# Nanobody variants against a Bacillales monooxygenase

Target, a monooxygenase from Bacillales: MIITHAELQVNPAKEEEFLAEIRTLIAASKQEEGNVDYSLKRDVENPNHFTMIEMWKDMDAVQSHNNSEHFKAFGAKAQAFLAGPLAVRMFEGQELKLS

Starting nanobody: DVQLVESGGGLVQPGGSLRLSCAASGRTSILNAMGWFRQAPGKEREFIGAILLLQGFPYYAVSEKGRFTISRDNSKNTLYLQMNSLRPEDTAVYYCAASRSAYTNYDPNDWDYWGQGTLVTVSS

The site combined target helices bearing Asn66, Phe71 and Gly75 with a loop, Leu82 to Leu86, that led into a strand bearing Ala87, Val88 and Met90. In the binder's CDR2, Leu52, Leu54, Gln55, Phe57 and Tyr59 lay against this largely nonpolar surface, while Ala102 and Tyr103 of CDR3 met the strand. Numbering is sequential along each chain and follows no antibody scheme.

All structures and binding outcomes here were predicted by computer, and none was measured.

## CDR3 beside the target loop

The variant with leucine in place of Thr104 was predicted to bind about as well as the starting design. Threonine had grazed target Pro85, and leucine also brushed Leu86 and Ala87. Elsewhere, binder Leu52 gained packing against target Val88, and binder Leu54 against target Met59, without evident benefit. The change was not kept.

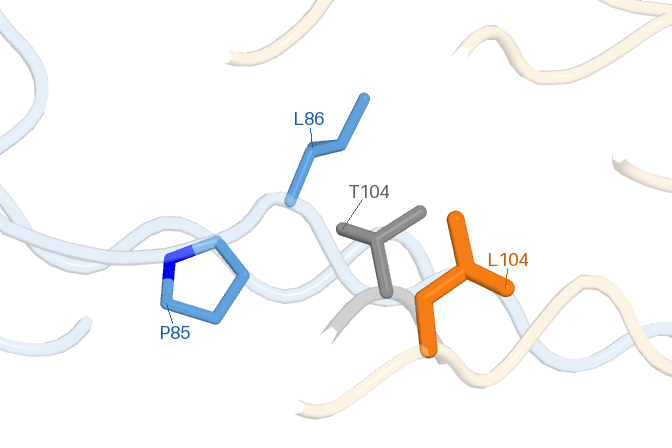
Leucine in place of Thr104 near target Pro85 and Leu86, with the old side chain gray, the new one orange and target residues blue. The close-ups each come from a single predicted structure, whose polar contacts are dashed; only those that persist from model to model count as bonds in the text.

## CDR2 across the helices and loop

With tyrosine in place of Pro58 and arginine in place of Tyr59, the nanobody became a far weaker predicted binder. Pro58 had only skimmed target Gln79, whereas Tyr59 had rested on target Pro85. The variant could not be placed reliably. Trading a ring against proline for a flexible, charged chain may have been costly, but the two changes could not be judged separately. Both were dropped.

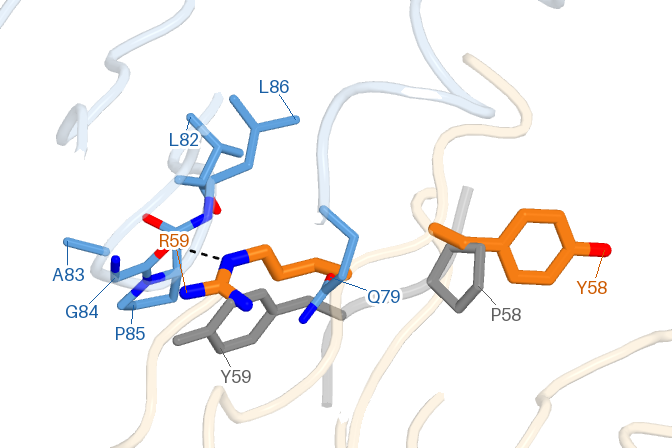
Tyrosine in place of Pro58 and arginine in place of Tyr59, with target Gln79 and Leu82 through Leu86.

Isoleucine in place of Leu54 was unfavorable for predicted binding. Leucine had packed against target Met90 and made a backbone hydrogen bond to target Asn66; the variant had no dependable pose. Isoleucine is similarly hydrophobic but branches nearer the backbone, so shape probably mattered here. Leu54 stayed.

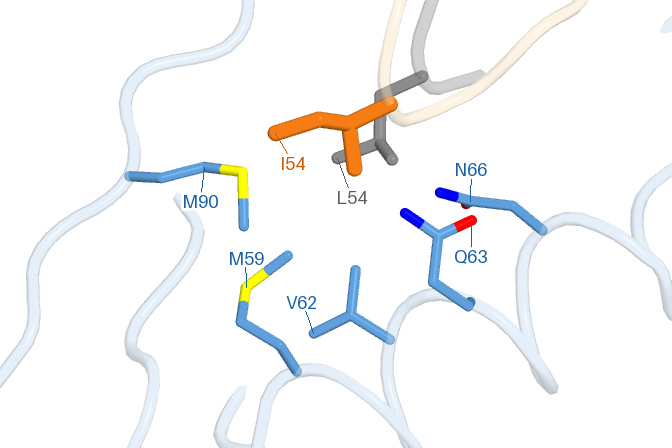
Isoleucine in place of Leu54, with target Met59, Val62, Asn66 and Met90.

Leucine in place of Phe57 seemed to help modelled binding greatly. The ring had contacted target Phe71, Gly75 and Leu86, and leucine retained Phe71 and Gly75. The gains lay elsewhere: binder Tyr59 met target Leu82, binder Tyr103 met target Pro85, and binder Thr104 formed a backbone-to-backbone hydrogen bond with target Leu86. The smaller side chain may have let both loops settle closer. This became the best design so far.

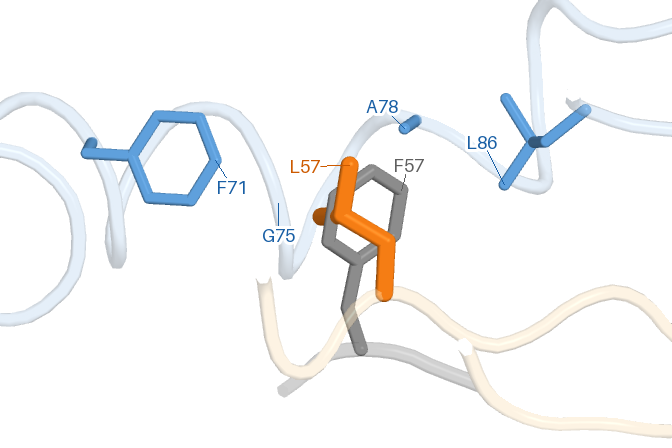
Leucine in place of Phe57, with target Phe71, Gly75, Ala78 and Leu86.

Set against that design, the variant with isoleucine in place of Pro58 was a weaker predicted binder. Proline had lightly touched target Gln79 and Leu86. Isoleucine grazed only Gln79, and binder Leu57 lost its packing against target Gly75. Removing proline's backbone constraint may have shifted the loop. The best design so far was unchanged.

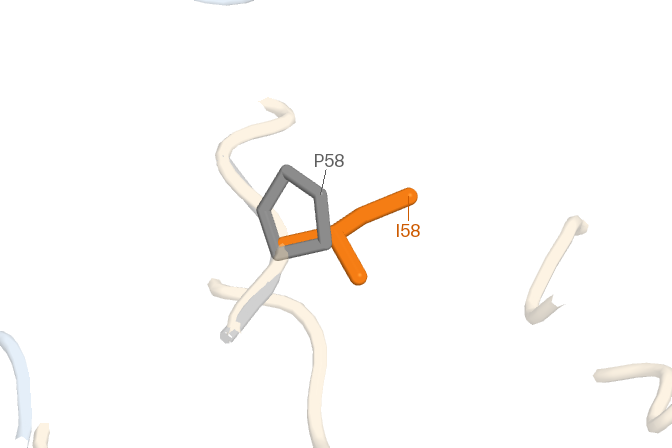
Isoleucine in place of Pro58, with no target residue near enough to draw.

## CDR3 at the start of the target strand

Once tryptophan stood in place of Thr104, computed binding became far weaker. Threonine had hydrogen-bonded to the backbone of target Leu86 through both its own backbone and its side chain. Tryptophan lost these bonds and leaned on target Pro85, which binder Tyr103 no longer packed against. The bulky ring probably prevented close backbone pairing, and it was not kept.

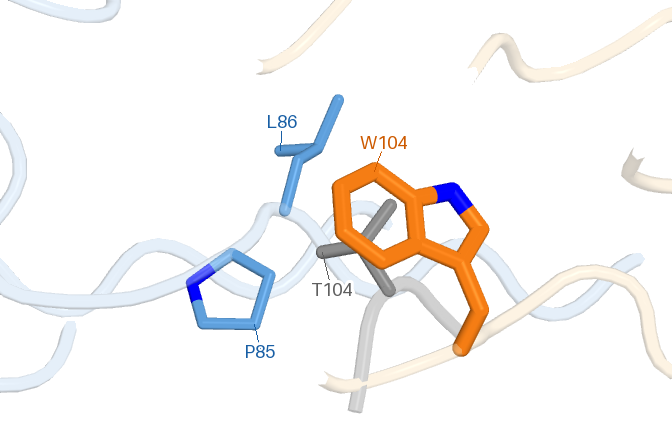
Tryptophan in place of Thr104, with target Pro85 and Leu86.

Phenylalanine in place of Tyr103 was strongly unfavorable for predicted binding. Tyrosine had lain against target Pro85 and Ala87, and the variant found no convincing position on the target. Only a hydroxyl had been removed, and no hydrogen bond to the target had been seen for it, so the contacts did not explain the loss. Tyr103 stayed.

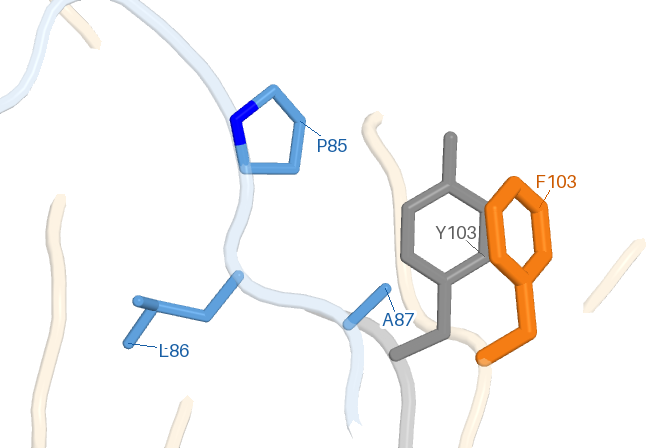
Phenylalanine in place of Tyr103, laid onto the earlier design's pose, with target Pro85, Leu86 and Ala87.

Threonine in place of Tyr103, together with phenylalanine in place of Thr104, seemed to hurt modelled binding badly. Thr103 still reached target Ala87 but not Pro85. Phe104 rested on that proline, but the hydrogen bonds to target Leu86 were gone. New packing between binder Leu54 and target Met59 evidently did not compensate. Either change could have been responsible, and neither was kept.

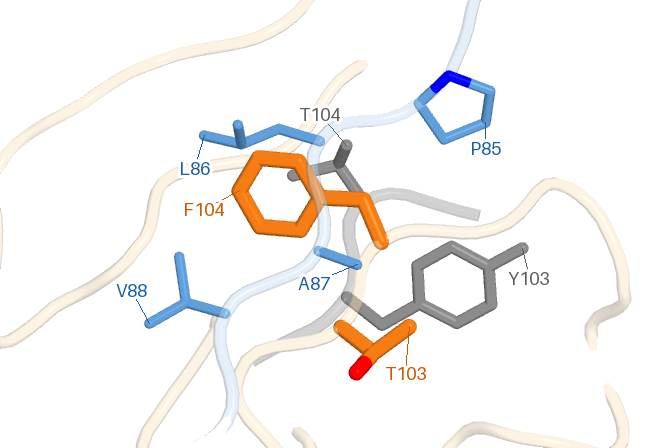
Threonine in place of Tyr103 and phenylalanine in place of Thr104, with target Pro85 through Val88.

## The margins of CDR2 and CDR3

The variant with isoleucine in place of Pro58 and serine in place of Asn105 was a stronger predicted binder than the best design so far. Position 58 still skimmed target Gln79 and Leu86, position 105 still skimmed target Pro85, and binder Leu57 lost its packing against target Gly75. These contacts offered no explanation. Because Ile58 alone had fared worse in the same background, the gain was attributable to Ser105, at least alongside Ile58. Both changes were carried forward.

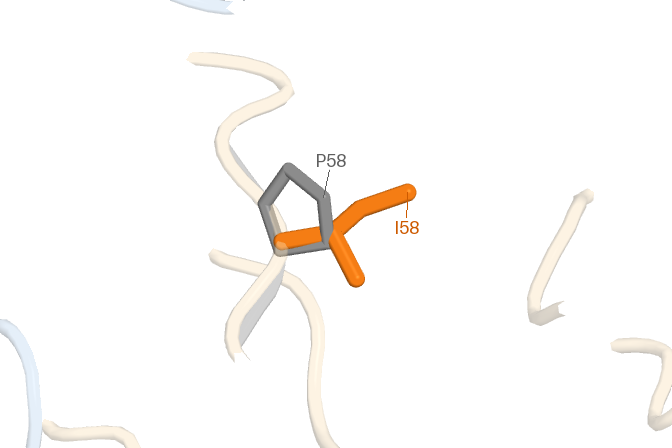
Isoleucine in place of Pro58, with no target residue within drawing distance.

## Around target Val88

With glycine in place of Leu52, the nanobody became a much weaker predicted binder. Leucine had packed against target Val88, and the variant yielded no trustworthy pose. Glycine removes the nonpolar side chain and frees the backbone, either of which could have unsettled CDR2. Leu52 was retained.

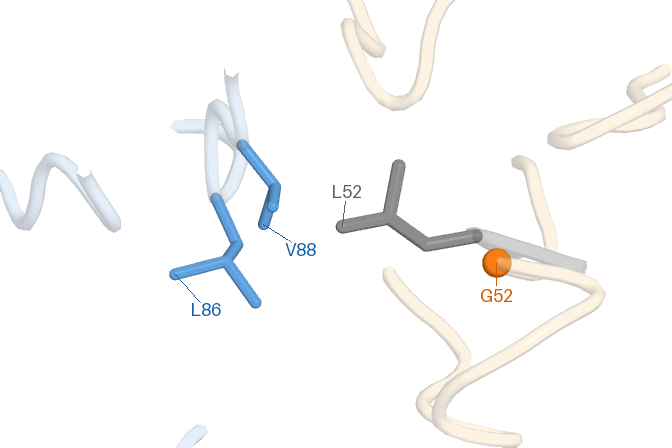
Glycine in place of Leu52, with target Leu86 and Val88.

Histidine in place of Ala102 was highly unfavorable for computed binding. Like alanine, it packed against target Val88 and shared a backbone hydrogen bond with it, but neighboring Tyr103 lost its packing against target Pro85. The larger side chain may have nudged CDR3, although so modest a shift in contacts explained the result only in part. Ala102 stayed.

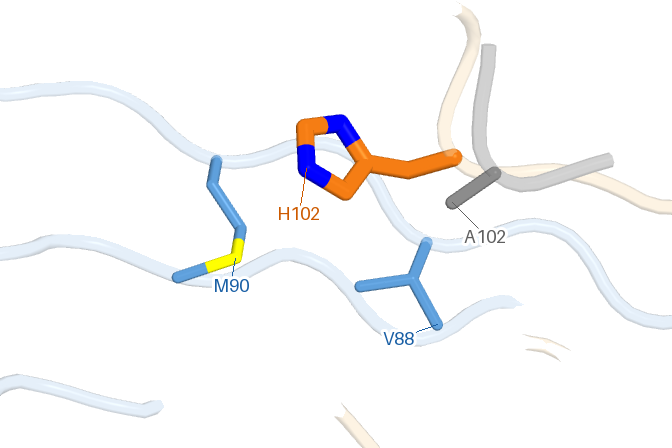
Histidine in place of Ala102, with target Val88 and Met90.

## Around target Pro85 and Leu86

Aspartate in place of Tyr103, with serine in place of Thr104, appeared to harm predicted binding severely. The original pair had covered target Pro85 and Ala87 and hydrogen-bonded to target Leu86; the variant could not be positioned with confidence. Serine preserves a hydroxyl, whereas aspartate brings charge to a nonpolar patch, making it the likelier cause, though neither was tested alone. Both were dropped.

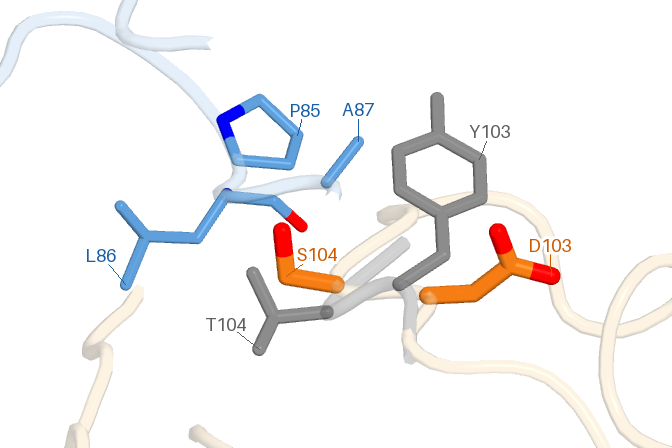
Aspartate in place of Tyr103 and serine in place of Thr104, laid onto the earlier design's pose, with target Pro85, Leu86 and Ala87.

The variant with alanine in place of Leu52 and glutamate in place of Tyr106 was a far weaker predicted binder than the best design so far. Leucine's packing against target Val88 gave way to a faint touch on Leu86, and tyrosine's packing against target Pro85 dwindled to a graze. Binder Tyr60 also lost its backbone hydrogen bond to target Gln79, and binder Tyr103 its packing against target Pro85. Both loops appeared to have loosened, and the pair was not kept.

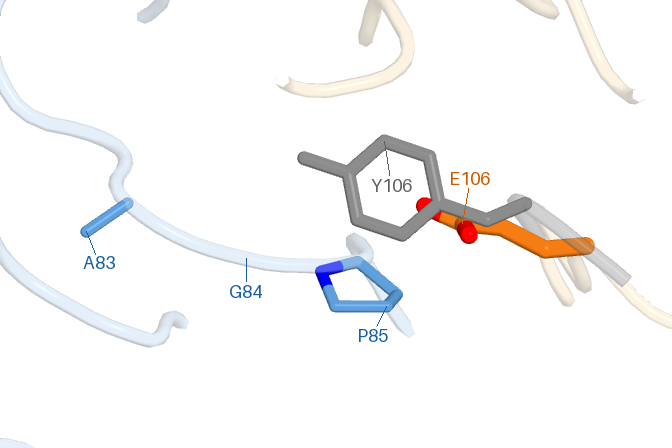
Glutamate in place of Tyr106, with target Ala83, Gly84 and Pro85.

Once glutamate alone was introduced in place of Tyr106, the nanobody became a tighter predicted binder. Packing against target Pro85 again faded, and binder Tyr59 lost a hydrogen bond to the backbone of target Gly84, so the contacts did not account for the gain. The result did point to Ala52 as the liability in the preceding pair, consistent with a need for nonpolar bulk there. Glu106 was carried forward.

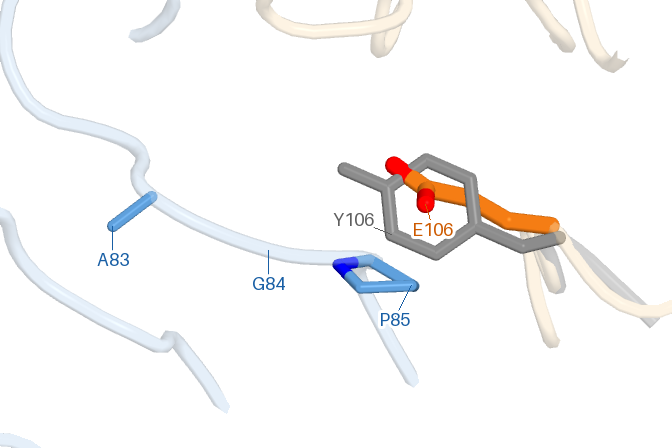
Glutamate in place of Tyr106, beside target Ala83, Gly84 and Pro85.

## CDR1 and the helix-facing side of CDR2

Glutamate in place of Asn32 was neutral for predicted binding. Neither residue made lasting contact with the target from this CDR1 position, which probably explained why the added charge mattered little. Asn32 stayed.

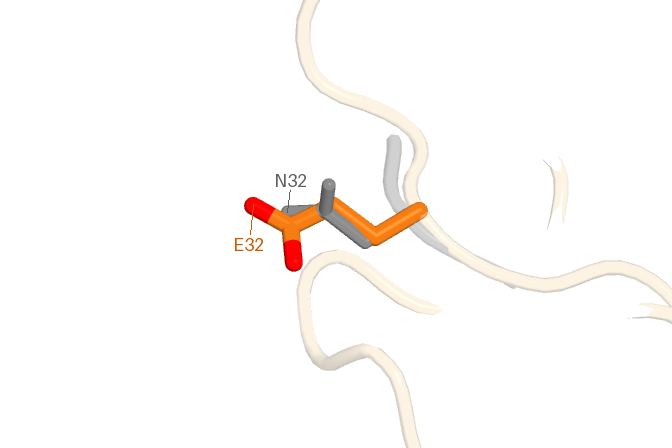
Glutamate in place of Asn32, with no target residue close enough to show.

Phenylalanine in place of Leu57 seemed to hurt modelled binding. Leucine had packed against target Phe71 and Leu86, and the ring added target Phe74 and Gly75. As in the earlier comparison at this position, broader local contact went with the poorer outcome, suggesting that the fit of the whole interface mattered more. Leu57 was retained.

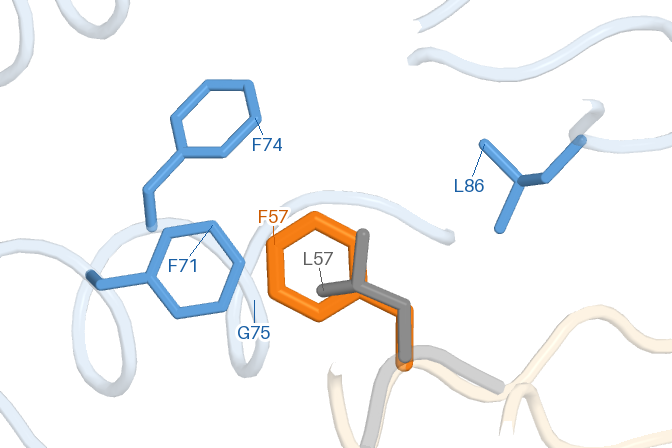
Phenylalanine in place of Leu57, with target Phe71, Phe74, Gly75 and Leu86.

## The whole interface

The best design overall carried Leu57, Ile58, Ser105 and Glu106. It was predicted to bind far better than the start, with a confidently modelled interface.

Its sequence: DVQLVESGGGLVQPGGSLRLSCAASGRTSILNAMGWFRQAPGKEREFIGAILLLQGLIYYAVSEKGRFTISRDNSKNTLYLQMNSLRPEDTAVYYCAASRSAYTSEDPNDWDYWGQGTLVTVSS

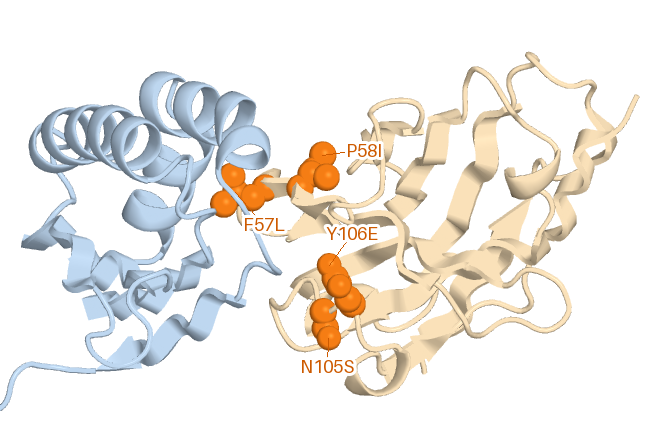
The final complex, with the target pale blue, the binder pale orange and side chains that differ from the start as orange spheres.

The predictions favored a binder that combined well-fitted nonpolar packing with backbone pairing. In CDR2 they favored leucine at 52 against target Leu86 and Val88, at 54 against target Met90, and at 57 against target Phe71. Binder Tyr59 covered the target loop, though it was never changed alone. Binder Gln55 and framework Tyr60 also made contacts but were not varied.

In CDR3 they favored a small Ala102 paired with the backbone of target Val88, Tyr103 with its hydroxyl intact over target Pro85 and Ala87, and a compact Thr104 hydrogen-bonded to target Leu86. At the margin they preferred polar Ser105, in company with Ile58, and Glu106, for reasons the contacts left open. They disfavored shrinking binder position 52, branching near the backbone at 54, placing aromatic rings at 57, 102 or 104, and every tested replacement of Tyr103.